Side-chain changes in a minibinder designed against PAI 1

The target is protease synthase and sporulation negative regulatory protein PAI 1. Its binding site combines helices, strands and loops, and presents aromatic, aliphatic and charged side chains. The binder is a 78-residue miniprotein that meets this site with its second and third helices and a C-terminal tail.

Target sequence: MSEPVIRPARPDDAAALAVLGRQTFIDTFVTGFGIPYPTADLTMFLDASFNAEAITKKLAEPGAAWWVAEREGELLAFANAGPNTLPHPDGRASHAELRRLYVGKQAQGLGLGTKLLKISLDWMEAHSDGPLWIGVWSGNLKAQKLYAAYGFEKAGEYQYPVGAWMDDEFILRRG

Starting binder sequence: DLEEELEELGEELLDEFVERAEEDEDNQHRYFLYYRNRLRRERRRYPDYAEYFTEMQRRLFRIAVEKFGLFSHRVILV

The two are predicted to dock like this:
Amino acid sequence: MSEPVIRPARPDDAAALAVLGRQTFIDTFVTGFGIPYPTADLTMFLDASFNAEAITKKLAEPGAAWWVAEREGELLAFANAGPNTLPHPDGRASHAELRRLYVGKQAQGLGLGTKLLKISLDWMEAHSDGPLWIGVWSGNLKAQKLYAAYGFEKAGEYQYPVGAWMDDEFILRRG
Amino acid sequence: DLEEELEELGEELLDEFVERAEEDEDNQHRYFLYYRNRLRRERRRYPDYAEYFTEMQRRLFRIAVEKFGLFSHRVILV
Repeated sequence: MSEPVIRPARPDDAAALAVLGRQTFIDTFVTGFGIPYPTADLTMFLDASFNAEAITKKLAEPGAAWWVAEREGELLAFANAGPNTLPHPDGRASHAELRRLYVGKQAQGLGLGTKLLKISLDWMEAHSDGPLWIGVWSGNLKAQKLYAAYGFEKAGEYQYPVGAWMDDEFILRRG
Repeated sequence: DLEEELEELGEELLDEFVERAEEDEDNQHRYFLYYRNRLRRERRRYPDYAEYFTEMQRRLFRIAVEKFGLFSHRVILV
């Protein structure tokens, strides 16, 4: 197998990103963590969040950046950073947020998450006029530990809706 | 009739969310939570109509995501 290549995302990645994002969400939160989302809530969330039109629009967002890891024409992982949207009282839109960092289940264990994280953090440091922000599910202890190793600390909480379902999230801050 | 009145209430709450979220972009998440909590209170108040109010919460979420781009962000472990 050739080595995966990390590059900026392109508009024509949108359909593949929607597929990868949808499946990675399911594999992580539903299969892995076992969050018991009602079917109606999960289905409408996935359909609204992970479709080619929605991703195309997000790829075009001013001030946001996207990276993909690909191998032989297949997207294996992606990351997205952009203006802060987390509802911490000290957070501002001029700060940077790590918005998504998804590694497909079959691509895990290749170091892609760390590579994408480093690239994303470098970008965020160059584009934030203040702290860096990450929202992470409160039960995702492994991710929280990883982000702590990069200097992030819990600064707050918020609720993340999946349809009518609400997940408890932590707001992490660096700087 | 009560069903019709509750349907009008649900639509009014969604319209109010849209109006406030359009007028004040800095507080869109706060408005989402306010109207989501209002719909939850109505759900508890009218248990025979709980499915309707759950559906209104789903519609509120869909508007938040599709119209305002909210809640498109969730970092997961690699």

All structures here are predictions, and each verdict on binding is calculated from the modelled interface, not measured. Every step alters the working design, the best binder so far, and is compared with it. Changed residues always belong to the binder.

The first step makes L77F and V78A at the tip of the tail, where leucine rests on the target's L146 and valine on its V103. Predicted affinity is essentially unchanged, and the working design stays as it is. The phenylalanine lies against the target's K142 and A143, while the alanine only grazes V103 and K142. The tip appears able to trade one modest contact for another.

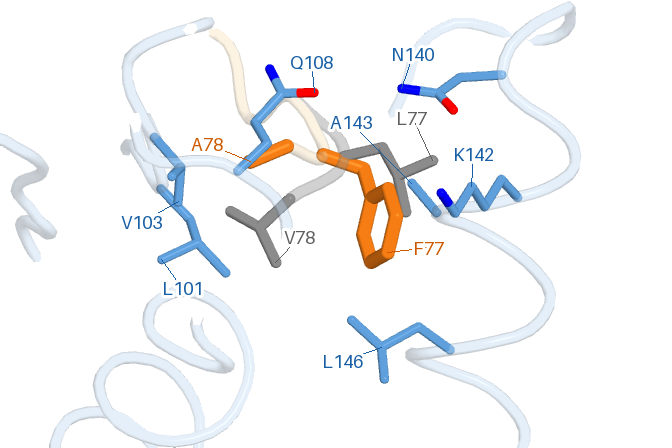
L77F and V78A near the target's V103, K142, A143 and L146, with old side chains in gray, new ones in orange and target residues in blue. Only one of the repeated predictions is pictured each time, with dashes for its possible hydrogen bonds; the text follows the consensus of the predictions, so the two can differ.

R58D reverses a charge in the third helix, where the arginine forms a salt bridge with the target's D41. The change is predicted to be harmful and is dropped. No reliable binding pose emerges, plausibly because an attractive pair of charges has become a repulsive one.

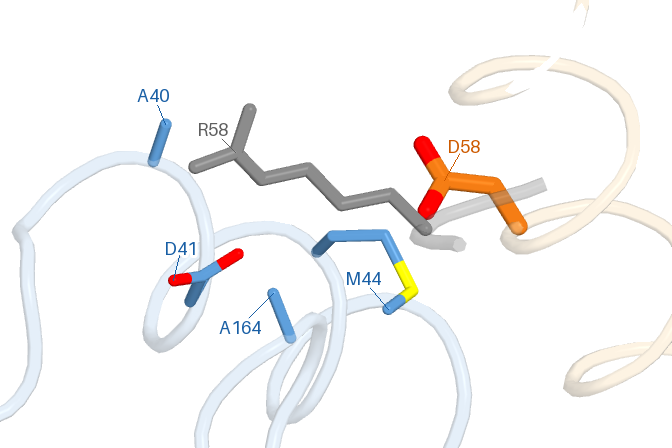
R58D beside the target's D41 and M44.

R58T replaces the same bridging arginine with a short, neutral side chain. Predicted affinity is lower, and the arginine stays. The binder again cannot be placed with confidence. Since threonine carries no charge, repulsion alone cannot account for both results, and the lost salt bridge is the likelier common cause.

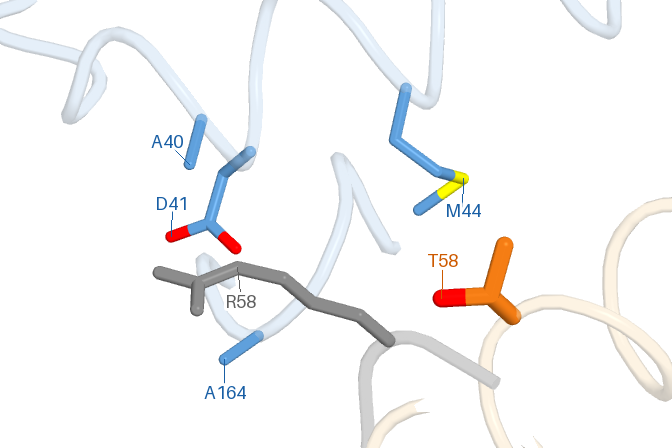
R58T with the target's A40, D41 and M44.

One turn along the helix, R62L replaces an arginine that lies against the target's M44. Predicted affinity is much higher, and this becomes the working design. Leucine keeps the M44 contact, and the binder's H73 gains a backbone hydrogen bond to the target's Y160. A hydrocarbon side chain probably suits methionine better than a charge with no partner, although so similar a set of contacts does not fully explain the size of the gain.

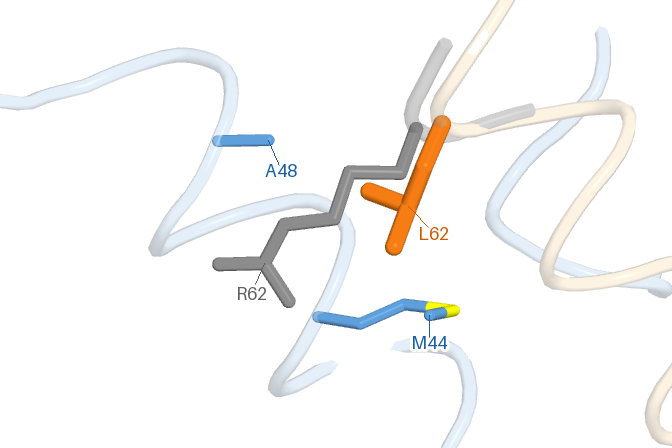
R62L near the target's M44 and A48.

R74W and I76Y come next, both in the tail. R74 forms salt bridges with the target's D167 and E169, hydrogen-bonds to Y37, and lies among F29, W137 and Y160, while its backbone bonds to R99 and Y102. I76 touches the target's T24, T28, F29 and Y102. The pair is predicted to be very harmful and is discarded. The pose shifts, leaving tryptophan on the target's Y160 and tyrosine on V136, and the binder's V75 loses its hold on L98, I134 and Y147. The bulky rings seem to dislodge the tail, though their separate effects are unknown.

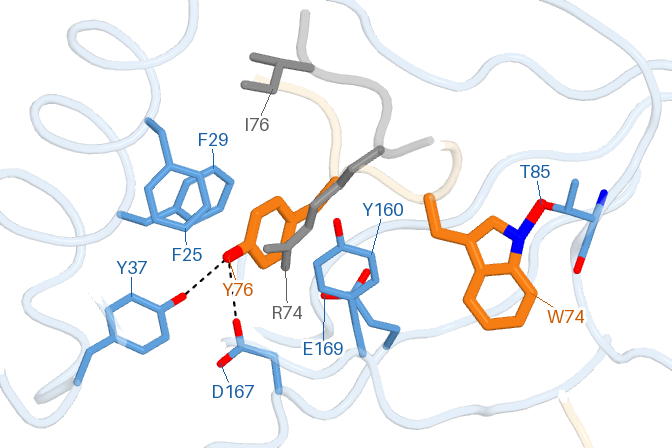
R74W and I76Y, with the old binder laid onto the new pose, near the target's F29, Y37, Y160, D167 and E169.

R74N and I76M put a smaller polar residue in that acidic, aromatic pocket and a flexible one in place of the isoleucine on the target's T28 and F29. Predicted affinity is lower, so neither is kept. Asparagine retains the backbone bond to the target's R99 and contact with Y160, but forms no salt bridge. Methionine turns to the target's L98 and Y147, with a backbone bond to N140. These new contacts apparently do not repay the loss of the original ones.

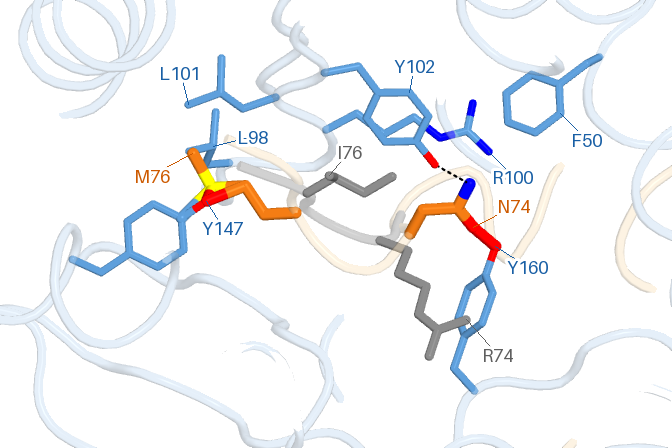
R74N and I76M among the target's L98, Y102, Y147 and Y160.

I76W and V78H enlarge the same isoleucine and the terminal valine, which in the working design touches the target's Q108. The combination is predicted to be harmful and is set aside. Tryptophan still meets the target's T28, F29 and Y102 and adds a hydrogen bond to T28, and histidine stays on Q108. The binder's H73, however, loses its bonds to the target's T85 and Y160, so the added bulk may disturb the tail farther back.

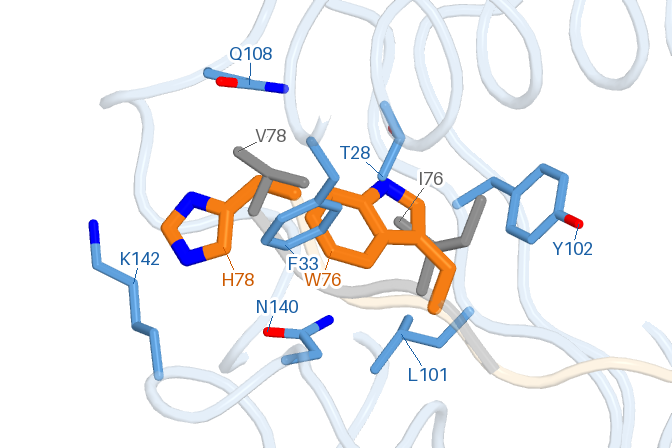
I76W and V78H near the target's T28, Y102 and Q108.

F61W and F71V alter a pair of phenylalanines. F61, in the third helix, sits against the target's M44, F45, P161 and G163. F71, in the tail, rests on the target's Y160 and P161 and makes a backbone bond to Y160. Predicted affinity is much lower, and both phenylalanines stay. Tryptophan keeps the old contacts, adding the target's A48 and a bond to the P161 backbone, whereas valine leaves Y160 and P161 for K58. Backbone bonds along the tail also rearrange. The missing ring at 71 is a plausible cause, but the tryptophan cannot be cleared.

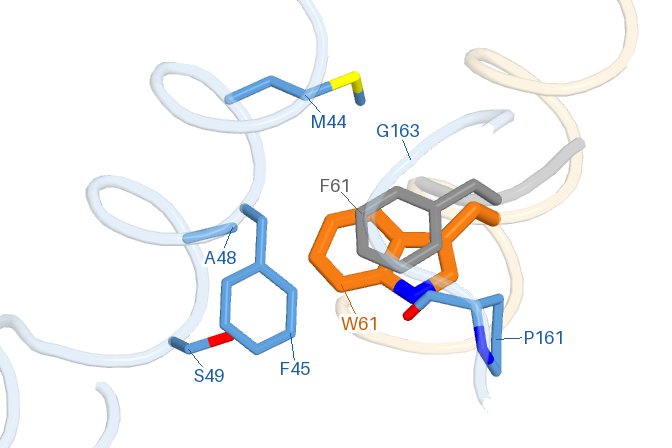
F61W beside the target's M44, F45, A48, P161 and G163.

L33R changes a second-helix leucine that only brushes the target's Q159 and M166. It comes with R58F, at the arginine that pairs with the target's D41 and now also touches M44 and A164. Together they are predicted to be very harmful and are not retained. No dependable pose is found. Phenylalanine cannot form the salt bridge, which fits the earlier results at 58, but the part played by L33R is unresolved.

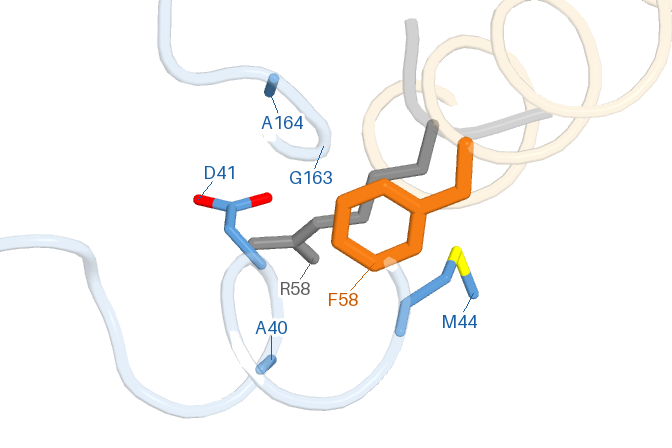
R58F near the target's D41, M44 and A164.

Q57W and R58V change neighbors in the third helix, the glutamine that touches the target's A164 and the arginine paired with D41. Predicted affinity is far lower, and the working design stands. The modelled complex is too uncertain to yield contacts. Losing the bridge probably contributes, and a large ring at 57 may add to the cost.

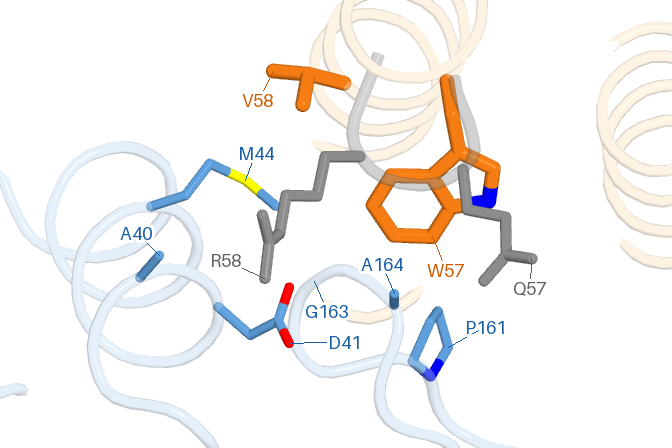
Q57W and R58V with the target's D41, M44 and A164.

F71D, made alone, exchanges the ring on the target's Y160 and P161 for a small acid. This is predicted to be very harmful, and the change is rejected. Aspartate touches the target's K58 and forms a salt bridge with R100, but leaves Y160 and P161, while the binder's F61 loses M44. As with valine here, the result suggests that packing on the tyrosine and proline helps seat the binder, and a new charge pair is no substitute.

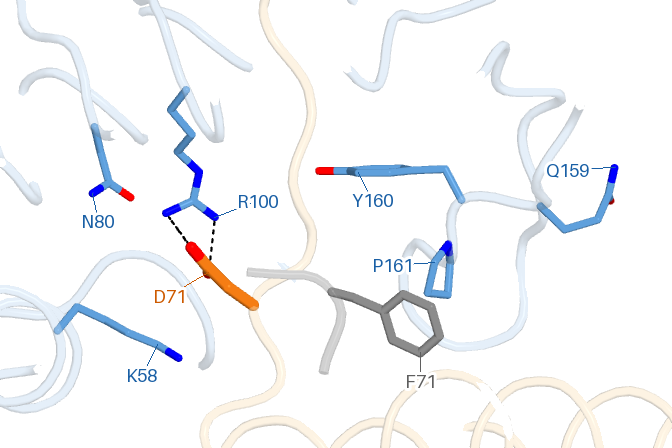
F71D among the target's K58, R100, Y160 and P161.

R58G removes the side chain that bridges to the target's D41. Alongside it, H73D replaces a tail histidine that hydrogen-bonds to the target's T85, touches E97 and R99, and makes a backbone bond to Y160. Predicted affinity is much lower, and neither change survives. There is no trustworthy pose to inspect. Glycine gives up the bridge and tends to weaken helices, so this result says little about aspartate at 73.

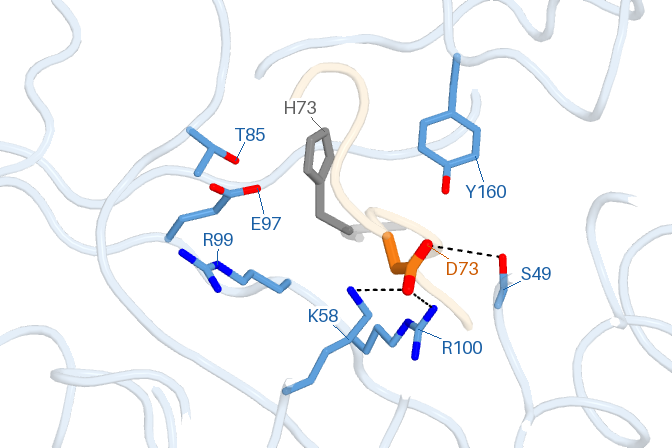
H73D near the target's T85, E97, R99 and Y160.

R36Q and H73G alter that histidine and a second-helix arginine, which bonds to the backbone of the target's A164 and lies on M166. The pair is predicted to be helpful and enters the working design. Glutamine only skims the target's G163, and glycine lightly touches R99, R100, Y158 and Y160. The sparser contacts do not explain the gain. Glycine may let the tail bend more comfortably, but neither change is tested alone.

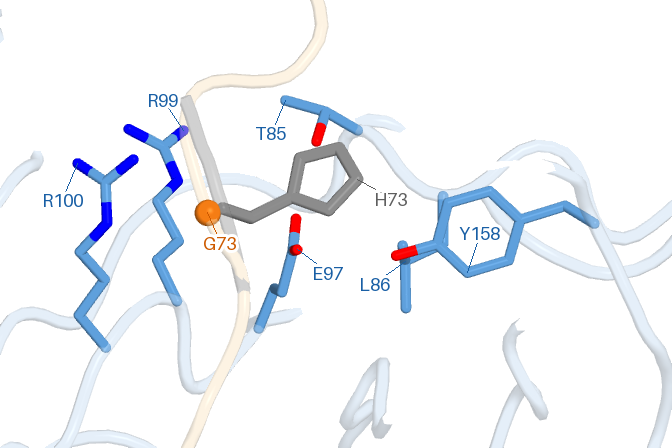
H73G with the target's T85, R99, R100 and Y158.

L77N puts a polar residue in place of the leucine, which now touches the target's G113 and L146 and shares a backbone bond with L101. It is predicted to be harmless but brings no gain, so leucine remains. Asparagine rests on the target's A143 instead. Together with the earlier phenylalanine, this implies a tolerant position.

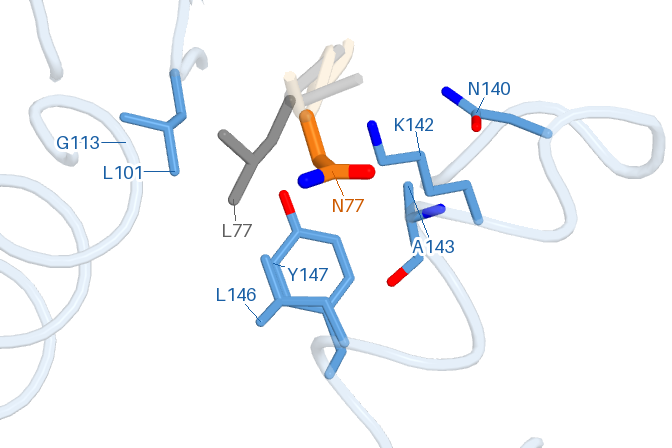
L77N near the target's L101, G113, A143 and L146.

H29I changes a second-helix histidine lying on the target's P87, and Q57R changes the glutamine against A164. Predicted affinity is higher, and both are carried forward. Isoleucine covers the target's T85 as well as P87, and arginine adds a hydrogen bond to the A164 backbone. The binder's V65 gains contact with the target's A48, while its F32 loses M166. Better nonpolar packing and a long hydrogen-bond donor could each contribute.

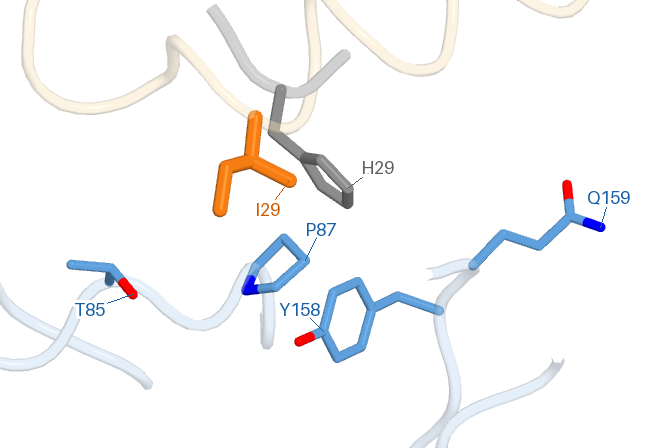
H29I beside the target's T85 and P87.

R40Y replaces a second-helix arginine bonded to the target's Q159, while R58E replaces the one that pairs with D41 and touches M44. Predicted affinity is lower, and both arginines are retained. Tyrosine finds no stable partner. Glutamate still reaches the target's M44 but brings a negative charge close to D41. That repulsion and the lost polar interactions are all likely costs.

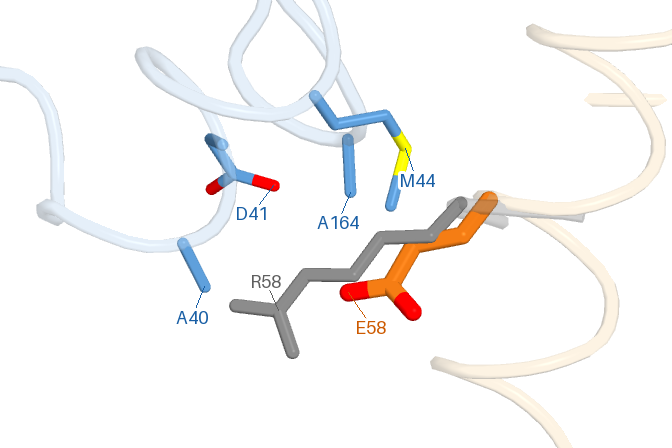
R58E next to the target's D41 and M44.

R58H and R74Y replace the arginines that form salt bridges with the target's D41 and with its D167 and E169, respectively. The exchange is predicted to be harmful and is not adopted. Histidine hydrogen-bonds to D41. Tyrosine fills the target's aromatic pocket, preserves the backbone bonds and hydrogen-bonds to D167, though the bond to Y37 is gone. With so much packing intact, neutral hydrogen bonds appear to be weaker replacements for the charge pairs, at one position or both.

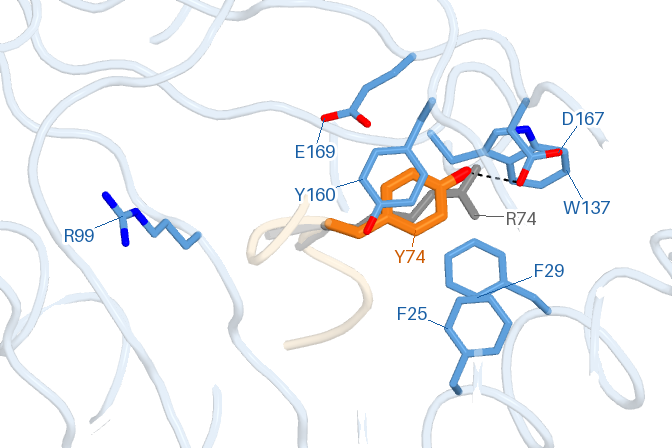
R74Y among the target's F25, F29, W137, Y160, D167 and E169.

S72D changes a tail serine that touches the target's K58 and makes a backbone bond to R100. Predicted affinity is about the same, and serine stays. Aspartate keeps both contacts and forms salt bridges with the target's R99 and R100, but also sits near its E61. That repulsion, along with the cost of shedding water, may cancel the benefit.

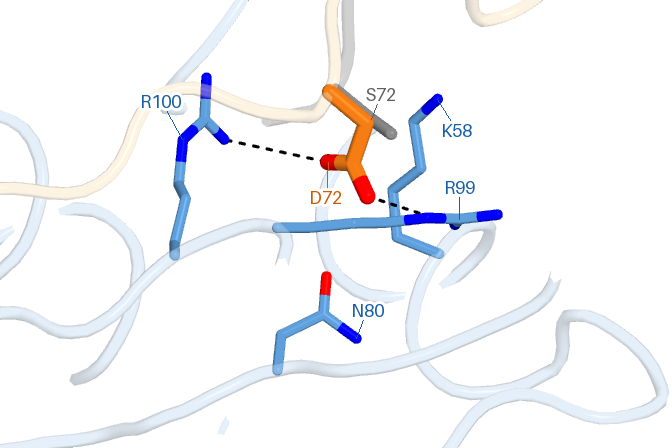
S72D near the target's K58, R99 and R100.

The best design overall carries H29I, R36Q, Q57R, R62L and H73G. Its predicted affinity is much higher than that of the starting design, and its interface is modelled with confidence.

Final binder sequence: DLEEELEELGEELLDEFVERAEEDEDNQIRYFLYYQNRLRRERRRYPDYAEYFTEMRRRLFLIAVEKFGLFSGRVILV

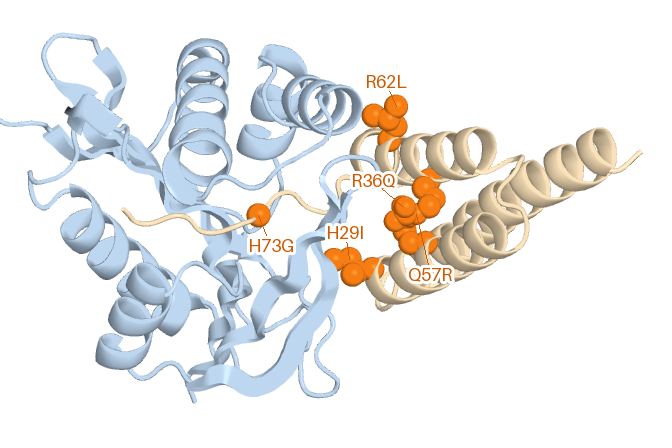
The whole final complex, with the target in pale blue, the binder in pale orange and side chains that differ from the start as orange spheres.

For this target, the predictions favor a tail bonded to the target's strands and supported by helical contacts. In the tail, they favor an aromatic ring at 71 against the target's Y160 and P161, and arginine at 74 reaching D167 and E169. Compact hydrophobic residues follow, with valine at 75 on the target's L98, I134 and Y147, and isoleucine at 76 on T28, F29 and Y102. The evidence for 74 and 76 comes from paired changes, and 75 is never varied.

In the third helix, the predictions favor arginine at 58 opposite the target's D41 and leucine over arginine at 62, with phenylalanine retained at 61 on M44 and F45. Isoleucine at 29 with arginine at 57, and glutamine at 36 with glycine at 73, are favored as pairs. Positions 72 and 77 appear to allow some latitude. The predictions argue against losing the positive charge at 58 or 74, crowding 76 with a large ring, or giving up the ring at 71, even in return for a new salt bridge.